The target is a DUF2007 domain-containing protein from Sphingomonadales: MPLVELVRLPNGAEAELLRGRLESAGVHAVCFDAGMNIAESVGLMIPVRIMVLDEDLGEARALMAEFGAE

The starting binder is a nanobody, numbered sequentially along its chain rather than by an antibody scheme: DVQLVESGGGLVQAGGSLRVSCAASGRTSSILLTGWFRQAPGKEREFVAAIESSGDTTYYADSVKGRFTISRDSAKNTVYLQMNSLKPEDTAVYYCAAIRPGPYVKVRKADEYNYWGQGTQVTVSS

The predicted pose of the binder on its target:
Amino acid sequence: MPLVELVRLPNGAEAELLRGRLESAGVHAVCFDAGMNIAESVGLMIPVRIMVLDEDLGEARALMAEFGAE
Amino acid sequence: DVQLVESGGGLVQAGGSLRVSCAASGRTSSILLTGWFRQAPGKEREFVAAIESSGDTTYYADSVKGRFTISRDSAKNTVYLQMNSLKPEDTAVYYCAAIRPGPYVKVRKADEYNYWGQGTQVTVSS
């Protein structure tokens, strides 16, 4: 059940949208939100990581390409 | 069905070092994230550090960056917190905590964590 990083996104709304689209296409996904504090915001971090099963990484990337062409 | 047991706490002089450990047992393969929180008397529990079970991505509170290092030994199902350059302000009960999967996980929020240990006292004297 190893999870690997698919992509990083700037906020929870975009992350939940992508996660929802992946789940609708049959790809399980989890968001890890690192959060931000004052010191961490200095670095322009992209704090939300979307994680998928290692075995689904290729399919997830293909779906993201399809979503972006829409 | 996951049990967490902390060890390694104690009394240490300011400027010193201490390593605390969190041993996990039970259905440990379901843990996504293991973290450390601490609570000083009269204060709210605060986030210290966390480490992901897949890969070695780590997270730190600003107050401990550069001084504390979180690591894991997956063969032993154990997460470590190496605490260097300790200050009296680091005095607290240190709690190990773990997250089981959900669709969205806020790493720094204590109420996101499903399993908690009993805590280990760390006391830093002046």
């Amino acid at each position: 059940m190893p999870l690997v990083e698919l992509v990083r996104l700037p906020n929870g709304a975009e992350a939940e949208l992508l996660r929802g689209r992946l789940e609708s296409a049959g790809v399980h996904a989890v968001c890890f939100d690192a959060g931000m504090n004052i010191a961490e915001s200095v670095g322009l971090m992209i704090p939300v990581r979307i994680m998928v099963l290692d075995e689904d990484l290729g399919e997830a990337r293909a779906l993201m390409a399809e979503f972006g062409a829409e | 069905d996951v049990q967490l047991v902390e060890s390694g706490g104690g009394l240490v002089q300011a400027g010193g070092s201490l390593r605390v450990s969190c041993a996990a047992s039970g259905r440990t393969s379901s843990i996504l994230l293991t973290g450390w929180f601490r609570q000083a008397p009269g204060k709210e529990r605060e986030f210290v550090a966390a480490i992901e079970s897949s890969g070695d991505t780590t997270y730190y509170a600003d107050s401990v960056k550069g001084r504390f290092t979180i690591s894991r030994d997956s063969a032993k199902n154990t997460v470590y917190l190496q605490m260097n350059s300790l200050k009296p302000e680091d005095t607290a009960v240190y709690y190990c905590a773990a997250i089981r999967p959900g669709p969205y996980v806020k790493v720094r929020k204590a109420d996101e964590y499903n399993y908690w240990g009993q805590g280990t006292q760390v006391t830093v004297s002046s």

The site centers on a target strand, V30 to D33, together with A34 just beyond it, R49 on another strand, and a helix bearing G12, E16 and R19. The binder's CDR3 loop runs along the central strand, making backbone hydrogen bonds with C31 and D33. CDR1 meets the target's F32, while CDR2 reaches F32, A34, R49 and L3. All structures and binding effects here are computed estimates that experiments would have to confirm.

## Step 1: I99V + P103V

Both swaps lie in the binder's CDR3. I99 has no steady target contact, while P103 rests against the target's R19 and bonds backbone to backbone with C31. What does valine do at these positions?

Result: Predicted affinity rises, and this becomes the best design so far. V99 stays out of contact, V103 keeps proline's contacts, and binder V107 gains packing on the target's F32. Valine favors an extended backbone and may help the loop follow the strand, though neither swap can be credited alone.

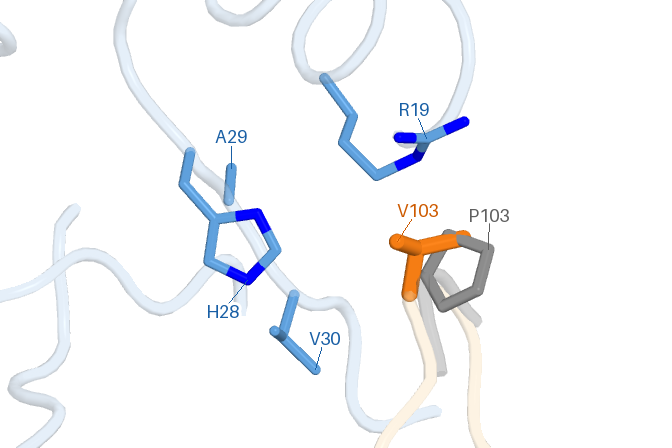
P103V near target R19 and V30, with the old side chain gray, the new one orange and target residues blue. These views use one predicted model apiece and draw its polar contacts as dashes; the text follows the consensus of the predictions, so the two can differ.

## Step 2: L33Y + G102N

Binder L33, in CDR1, only grazes the target's F32, and G102, in CDR3, just brushes V30. Can larger, more polar side chains make use of these positions?

Result: The variant ranks far lower, with no reliable binding pose. Either side chain might crowd the interface, but there are no trustworthy contacts to check.

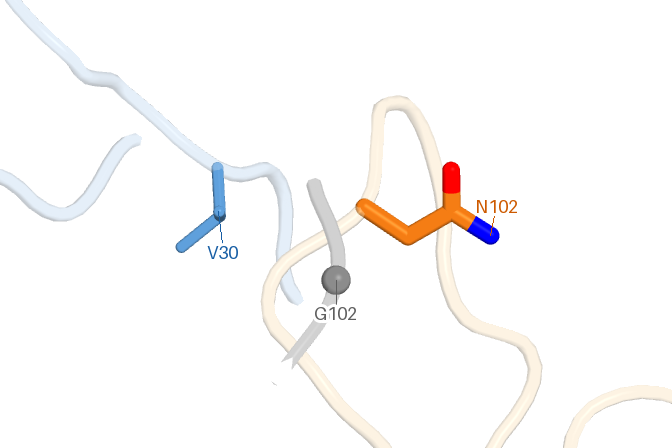
G102N beside target V30.

## Step 3: Y59W + R108Y

In the binder, CDR2's Y59 lies against the target's A34, and CDR3's R108 hydrogen-bonds to the A34 backbone. How do two new aromatic side chains fare here?

Result: The pair is predicted to be severely damaging, and the binder's placement becomes uncertain. Tyrosine may be unable to reproduce arginine's long, flexible reach to A34, although both swaps could contribute.

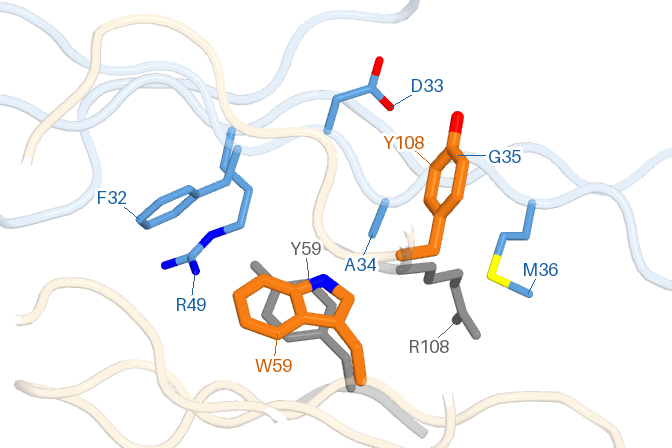
R108Y and Y59W around target F32, A34 and R49.

## Step 4: L33R + Y59R

Binder L33 sits at the fringe of the target's F32, and Y59 leans on A34. What happens when both become positively charged?

Result: Predicted affinity falls steeply, and no convincing pose emerges. Arginine may be a poor partner for these nonpolar residues, and at 59 it could also repel the target's nearby R49.

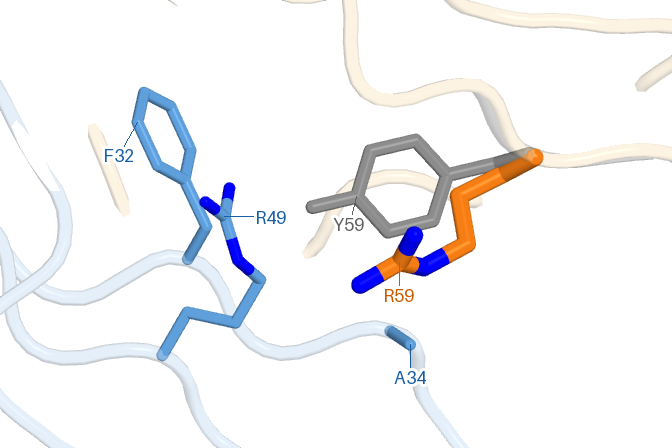
Y59R overlaid on the earlier design's pose, near target F32, A34 and R49.

## Step 5: S29N + V105T

Binder S29, in CDR1, makes no lasting target contact. V105, in CDR3, packs against the target's F32 and forms backbone bonds with C31 and D33. Does adding a hydroxyl at 105 matter?

Result: The swaps are predicted to be tolerated, with about the same ranking, and are not carried forward. N29 remains out of contact and T105 keeps valine's contacts, while binder V107 loses its packing on A34. Threonine's similar branched shape probably explains the fit, and backbone bonds need no particular side chain.

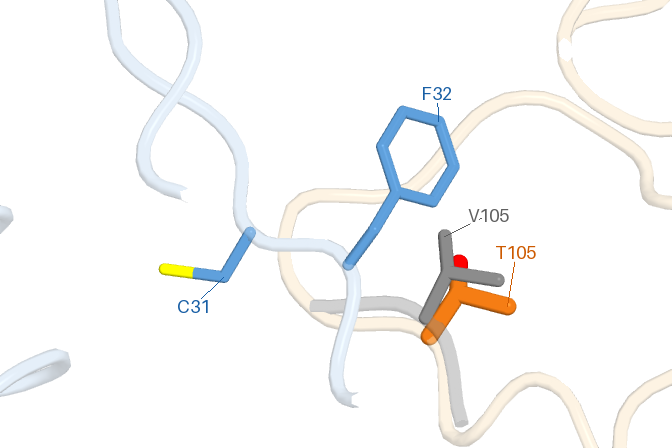
V105T beside target C31 and F32.

## Step 6: L32K + G102N

The binder's L32, in CDR1, packs against the target's F32, while G102 lightly touches V30. Can lysine and asparagine stand in?

Result: This design ranks far lower and has no dependable pose. Lysine may bring a charge into a greasy contact. However, N102 has now appeared in two steep losses, so it is also a suspect.

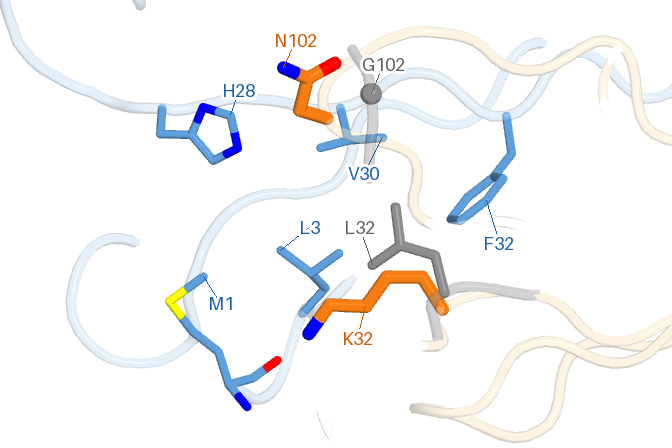
L32K and G102N overlaid on the earlier design's pose, near target L3, V30 and F32.

## Step 7: E52M + V103Y

Binder E52, in CDR2, lies on the target's F32 and forms a salt bridge with R49. V103 meets R19 and the C31 backbone. Is it worth trading a charge for more hydrophobic surface?

Result: Predicted affinity falls sharply, leaving the pose unresolved. Methionine cannot form the salt bridge, and tyrosine may be too bulky beside R19. The two effects cannot be separated.

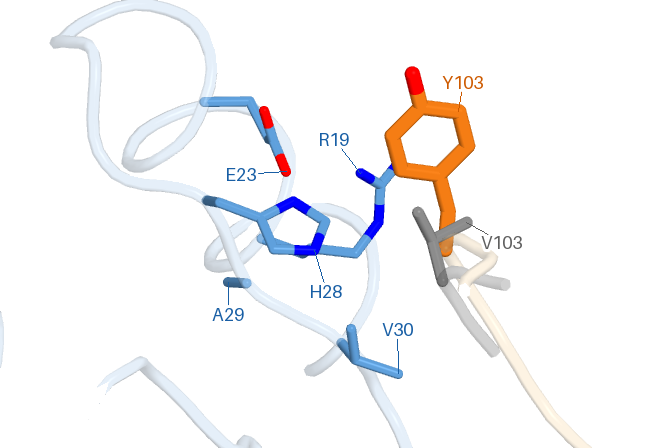
V103Y among target R19, E23, H28 and V30.

## Step 8: Y59H + Y104V

Binder Y59 touches the target's A34. Y104, in CDR3, nestles among G12, E16, C31, D33 and V48, and hydrogen-bonds to D33. Will smaller side chains serve?

Result: The combination is predicted to be highly damaging, with no credible pose. Valine has neither tyrosine's reach nor its hydroxyl, so it probably leaves the space between helix and strand unfilled. Histidine's share is unknown.

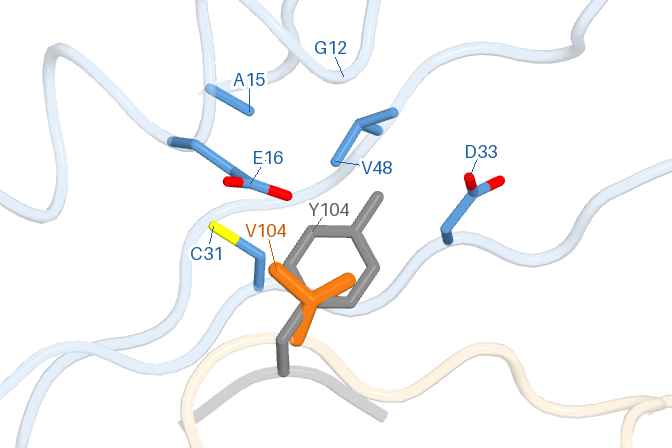
Y104V among target G12, E16, C31, D33 and V48.

## Step 9: T57A + Y104A

Binder T57, in CDR2, both packs against and hydrogen-bonds to the target's R49, while Y104 spans helix and strand. What follows from trimming both to alanine?

Result: The variant ranks far lower and cannot be placed with confidence. A methyl group likely replaces little of Y104's packing, and A57 also gives up a hydrogen-bonding hydroxyl.

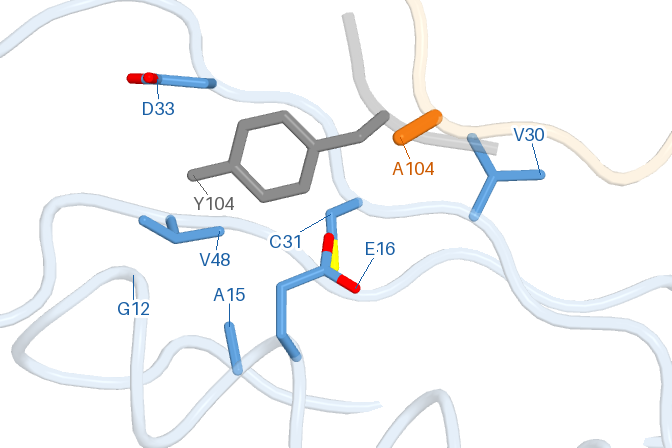
Y104A facing target G12, E16, D33 and V48.

## Step 10: G102E + V107A

In the binder's CDR3, G102 skims the target's V30. V107 covers F32, D33 and A34 and makes a backbone bond with D33. How does the loop take a new charge and a shorter side chain?

Result: There is a large fall in predicted affinity, and the pose is uncertain. Alanine could keep the backbone bond but would offer less packing, while glutamate may sit badly beside nonpolar V30.

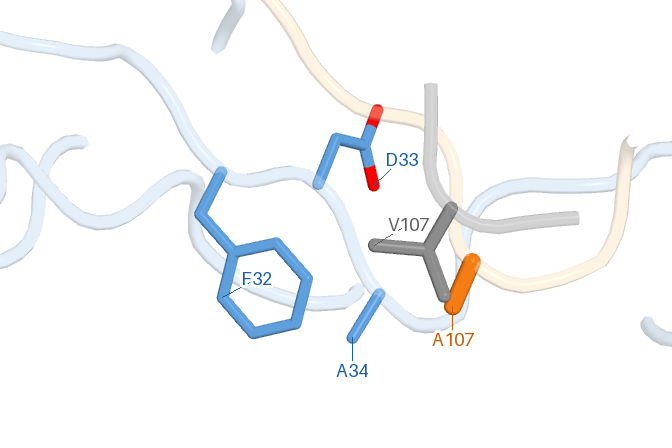
V107A beside target F32, D33 and A34.

## Step 11: Y59W + G102L

Binder Y59 rests on the target's A34, and G102 makes only glancing contact with V30. What do two larger hydrophobic residues bring?

Result: The design ranks far lower, without a trustworthy pose. Leucine may be too large for a place held by glycine, or tryptophan may fit poorly. This step cannot tell which.

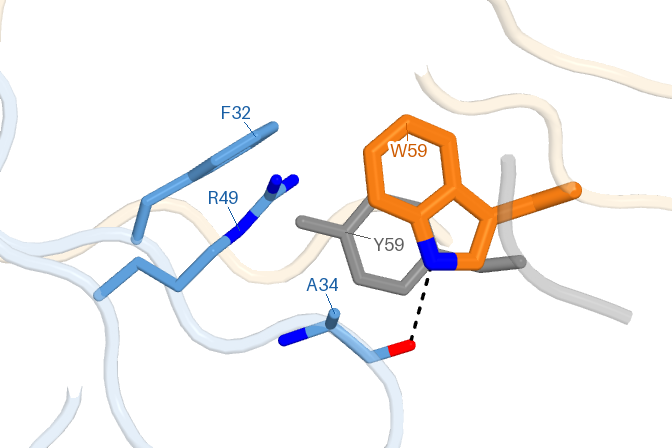
Y59W near target F32, A34 and R49.

## Step 12: Y104S + R108Q

Binder Y104 packs between helix and strand and bonds to the target's D33, while R108 bonds to the A34 backbone. Can smaller polar residues do these jobs?

Result: Predicted affinity falls a long way, and no clear pose is found. Serine keeps a hydroxyl but lacks the ring that positions it. Every replacement of Y104 has accompanied a large loss, which suggests the ring matters, though each came with another swap.

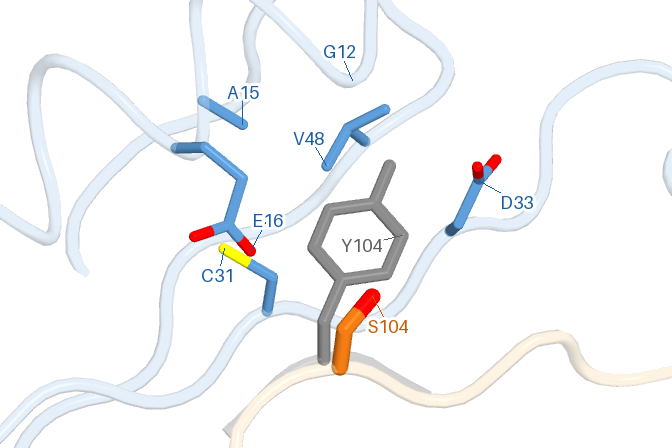
Y104S among target G12, E16, C31 and D33.

## Step 13: G102P + V103P

Binder G102 borders the target's V30, and V103 contacts R19 and the C31 backbone. How does the loop respond to consecutive prolines?

Result: The variant ranks lower, and its pose is in doubt. P103 bonded to C31 in the starting design, so proline is possible there. A second proline may restrict the backbone too much.

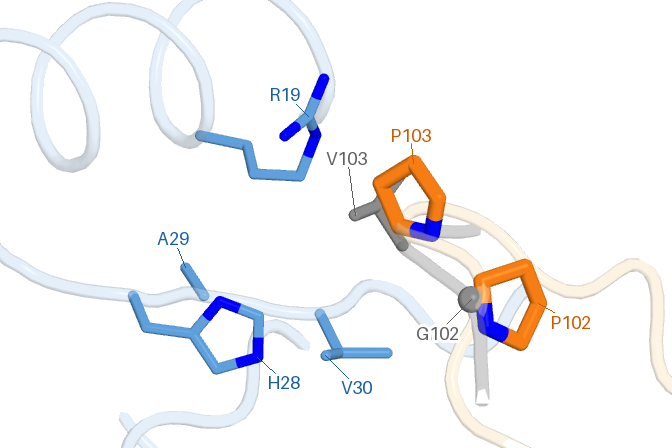
G102P and V103P near target R19, H28 and V30.

## Step 14: L33K + V103D

Binder L33 is at the edge of the target's F32, and V103 lies against R19. Could lysine work at 33, with aspartate facing the target's arginine?

Result: The swaps are predicted to be very damaging, and no reliable pose supports a salt bridge. Both replace nonpolar side chains with charges, which may be costly to shield from water.

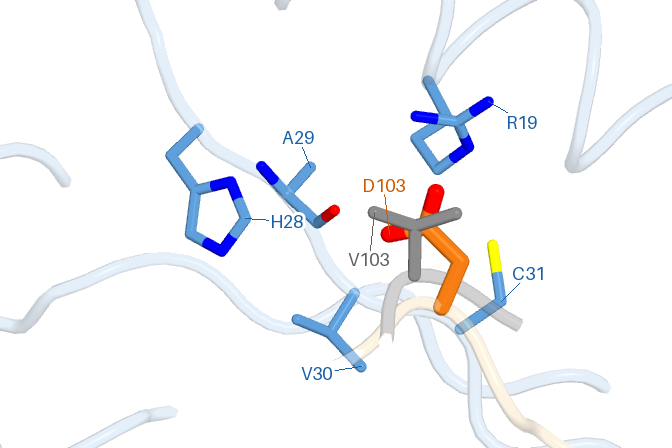
V103D overlaid on the earlier design's pose, near target R19, V30 and C31.

## Step 15: Y59W + G102T

Binder Y59 packs against the target's A34, and G102 has only a faint contact with V30. What happens when tryptophan is paired with threonine?

Result: Predicted affinity rises greatly, making this the best design so far. W59 packs on the target's F32 and R49, and binder L33 now packs on F32 too. The E52 salt bridge with R49 and V107's contact with A34 are lost. Tryptophan's broad ring plausibly suits both phenylalanine and arginine's flat charged group.

This design differs from step 11 only in having threonine rather than leucine at 102, so that position matters greatly. T102 still just grazes V30, so contacts do not explain the difference. Its compact, branched side chain may favor an extended loop.

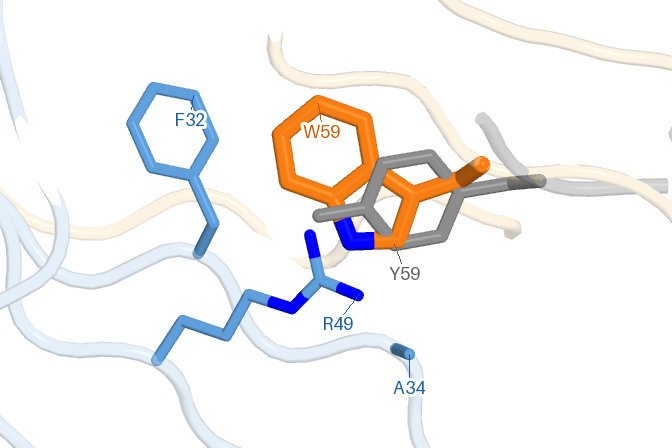
Y59W alongside target F32, A34 and R49.

## Step 16: T102G + V103P

Binder T102 brushes the target's V30, and V103 meets R19 and C31. With W59 in place, what does restoring the original glycine and proline do?

Result: The design ranks far lower, although G102 and P103 make the same contacts as the residues they replace. The cause may instead be backbone shape. Evidently W59 does not secure the predicted gain without help from this part of CDR3.

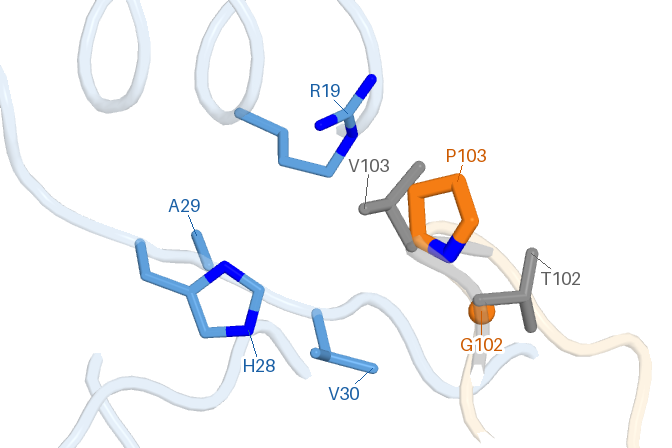
T102G and V103P near target R19, H28 and V30.

## Step 17: T57R + R108P

Binder T57 lies against the target's R49, while R108 packs on A34 and bonds to its backbone. What do arginine and proline offer here?

Result: Predicted affinity falls heavily, with no settled pose. R57 could repel R49, and proline both removes a hydrogen-bond donor and constrains the loop.

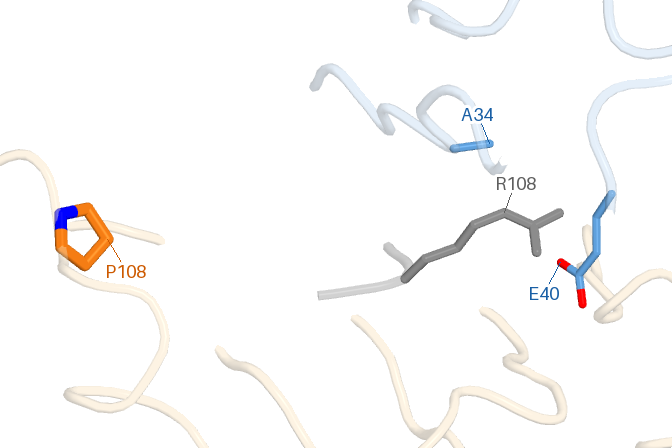
R108P overlaid on the earlier design's pose, near target A34 and E40.

## Step 18: L33G + V103P

Binder L33 now packs against the target's F32, and V103 still meets R19 and C31. Can glycine and proline take their places?

Result: The pair is predicted to be strongly damaging, and the binder has no convincing placement. Glycine removes the side chain that touched F32 and may loosen CDR1, while proline undoes one of the swaps from step 1.

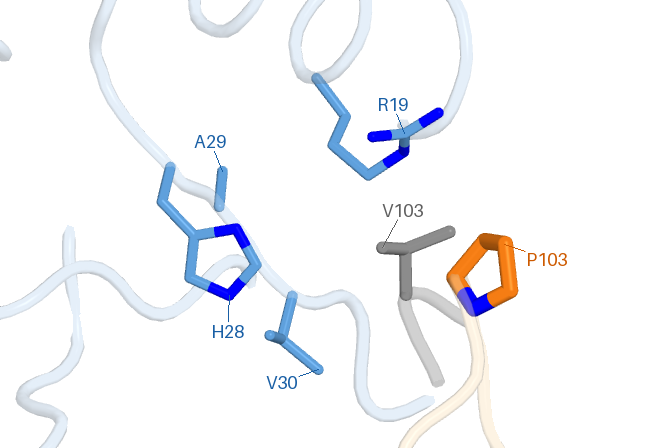
V103P overlaid on the earlier design's pose, near target R19, H28 and V30.

## What the target favors

The best design overall comes from step 15 and carries Y59W + I99V + G102T + P103V. It ranks far higher than the start, with a moderately confident predicted interface.

Its sequence is: DVQLVESGGGLVQAGGSLRVSCAASGRTSSILLTGWFRQAPGKEREFVAAIESSGDTTWYADSVKGRFTISRDSAKNTVYLQMNSLKPEDTAVYYCAAVRPTVYVKVRKADEYNYWGQGTQVTVSS

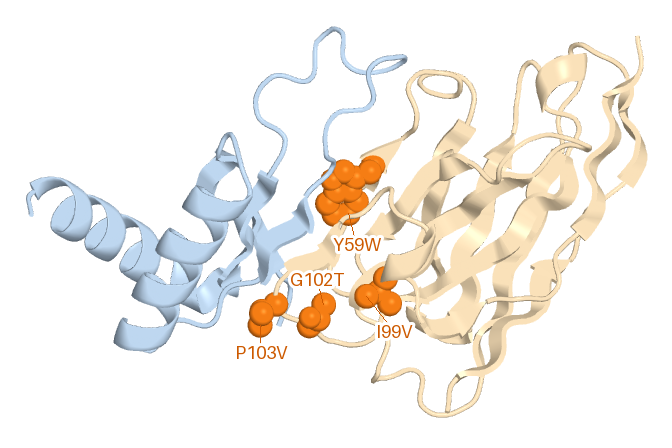
The final complex, with the target pale blue, the binder pale orange and side chains that differ from the start as orange spheres.

The predictions favor a CDR3 that follows the target's strand, with binder residues 103, 105 and 107 making backbone bonds to C31 and D33. Compact, branched side chains suit this stretch: threonine at 102, valine at 103 and 107, and valine or threonine at 105. Y104 fills the space beside the helix and bonds to D33, while R108 reaches the A34 backbone.

The target's F32 is the hub of the modelled packing, surrounded by binder L32, L33, E52, W59, V105 and V107. Its R49 is met by T57 and W59, with tryptophan favored in the company of T102 and V103. The best design manages without the E52 salt bridge.

The predictions argue against shrinking Y104 or V107, replacing R108, putting positive charges at 32, 33, 57 or 59, and placing leucine, asparagine, glutamate or proline at 102. Because the swaps came in pairs, most of these cautions describe combinations rather than single residues.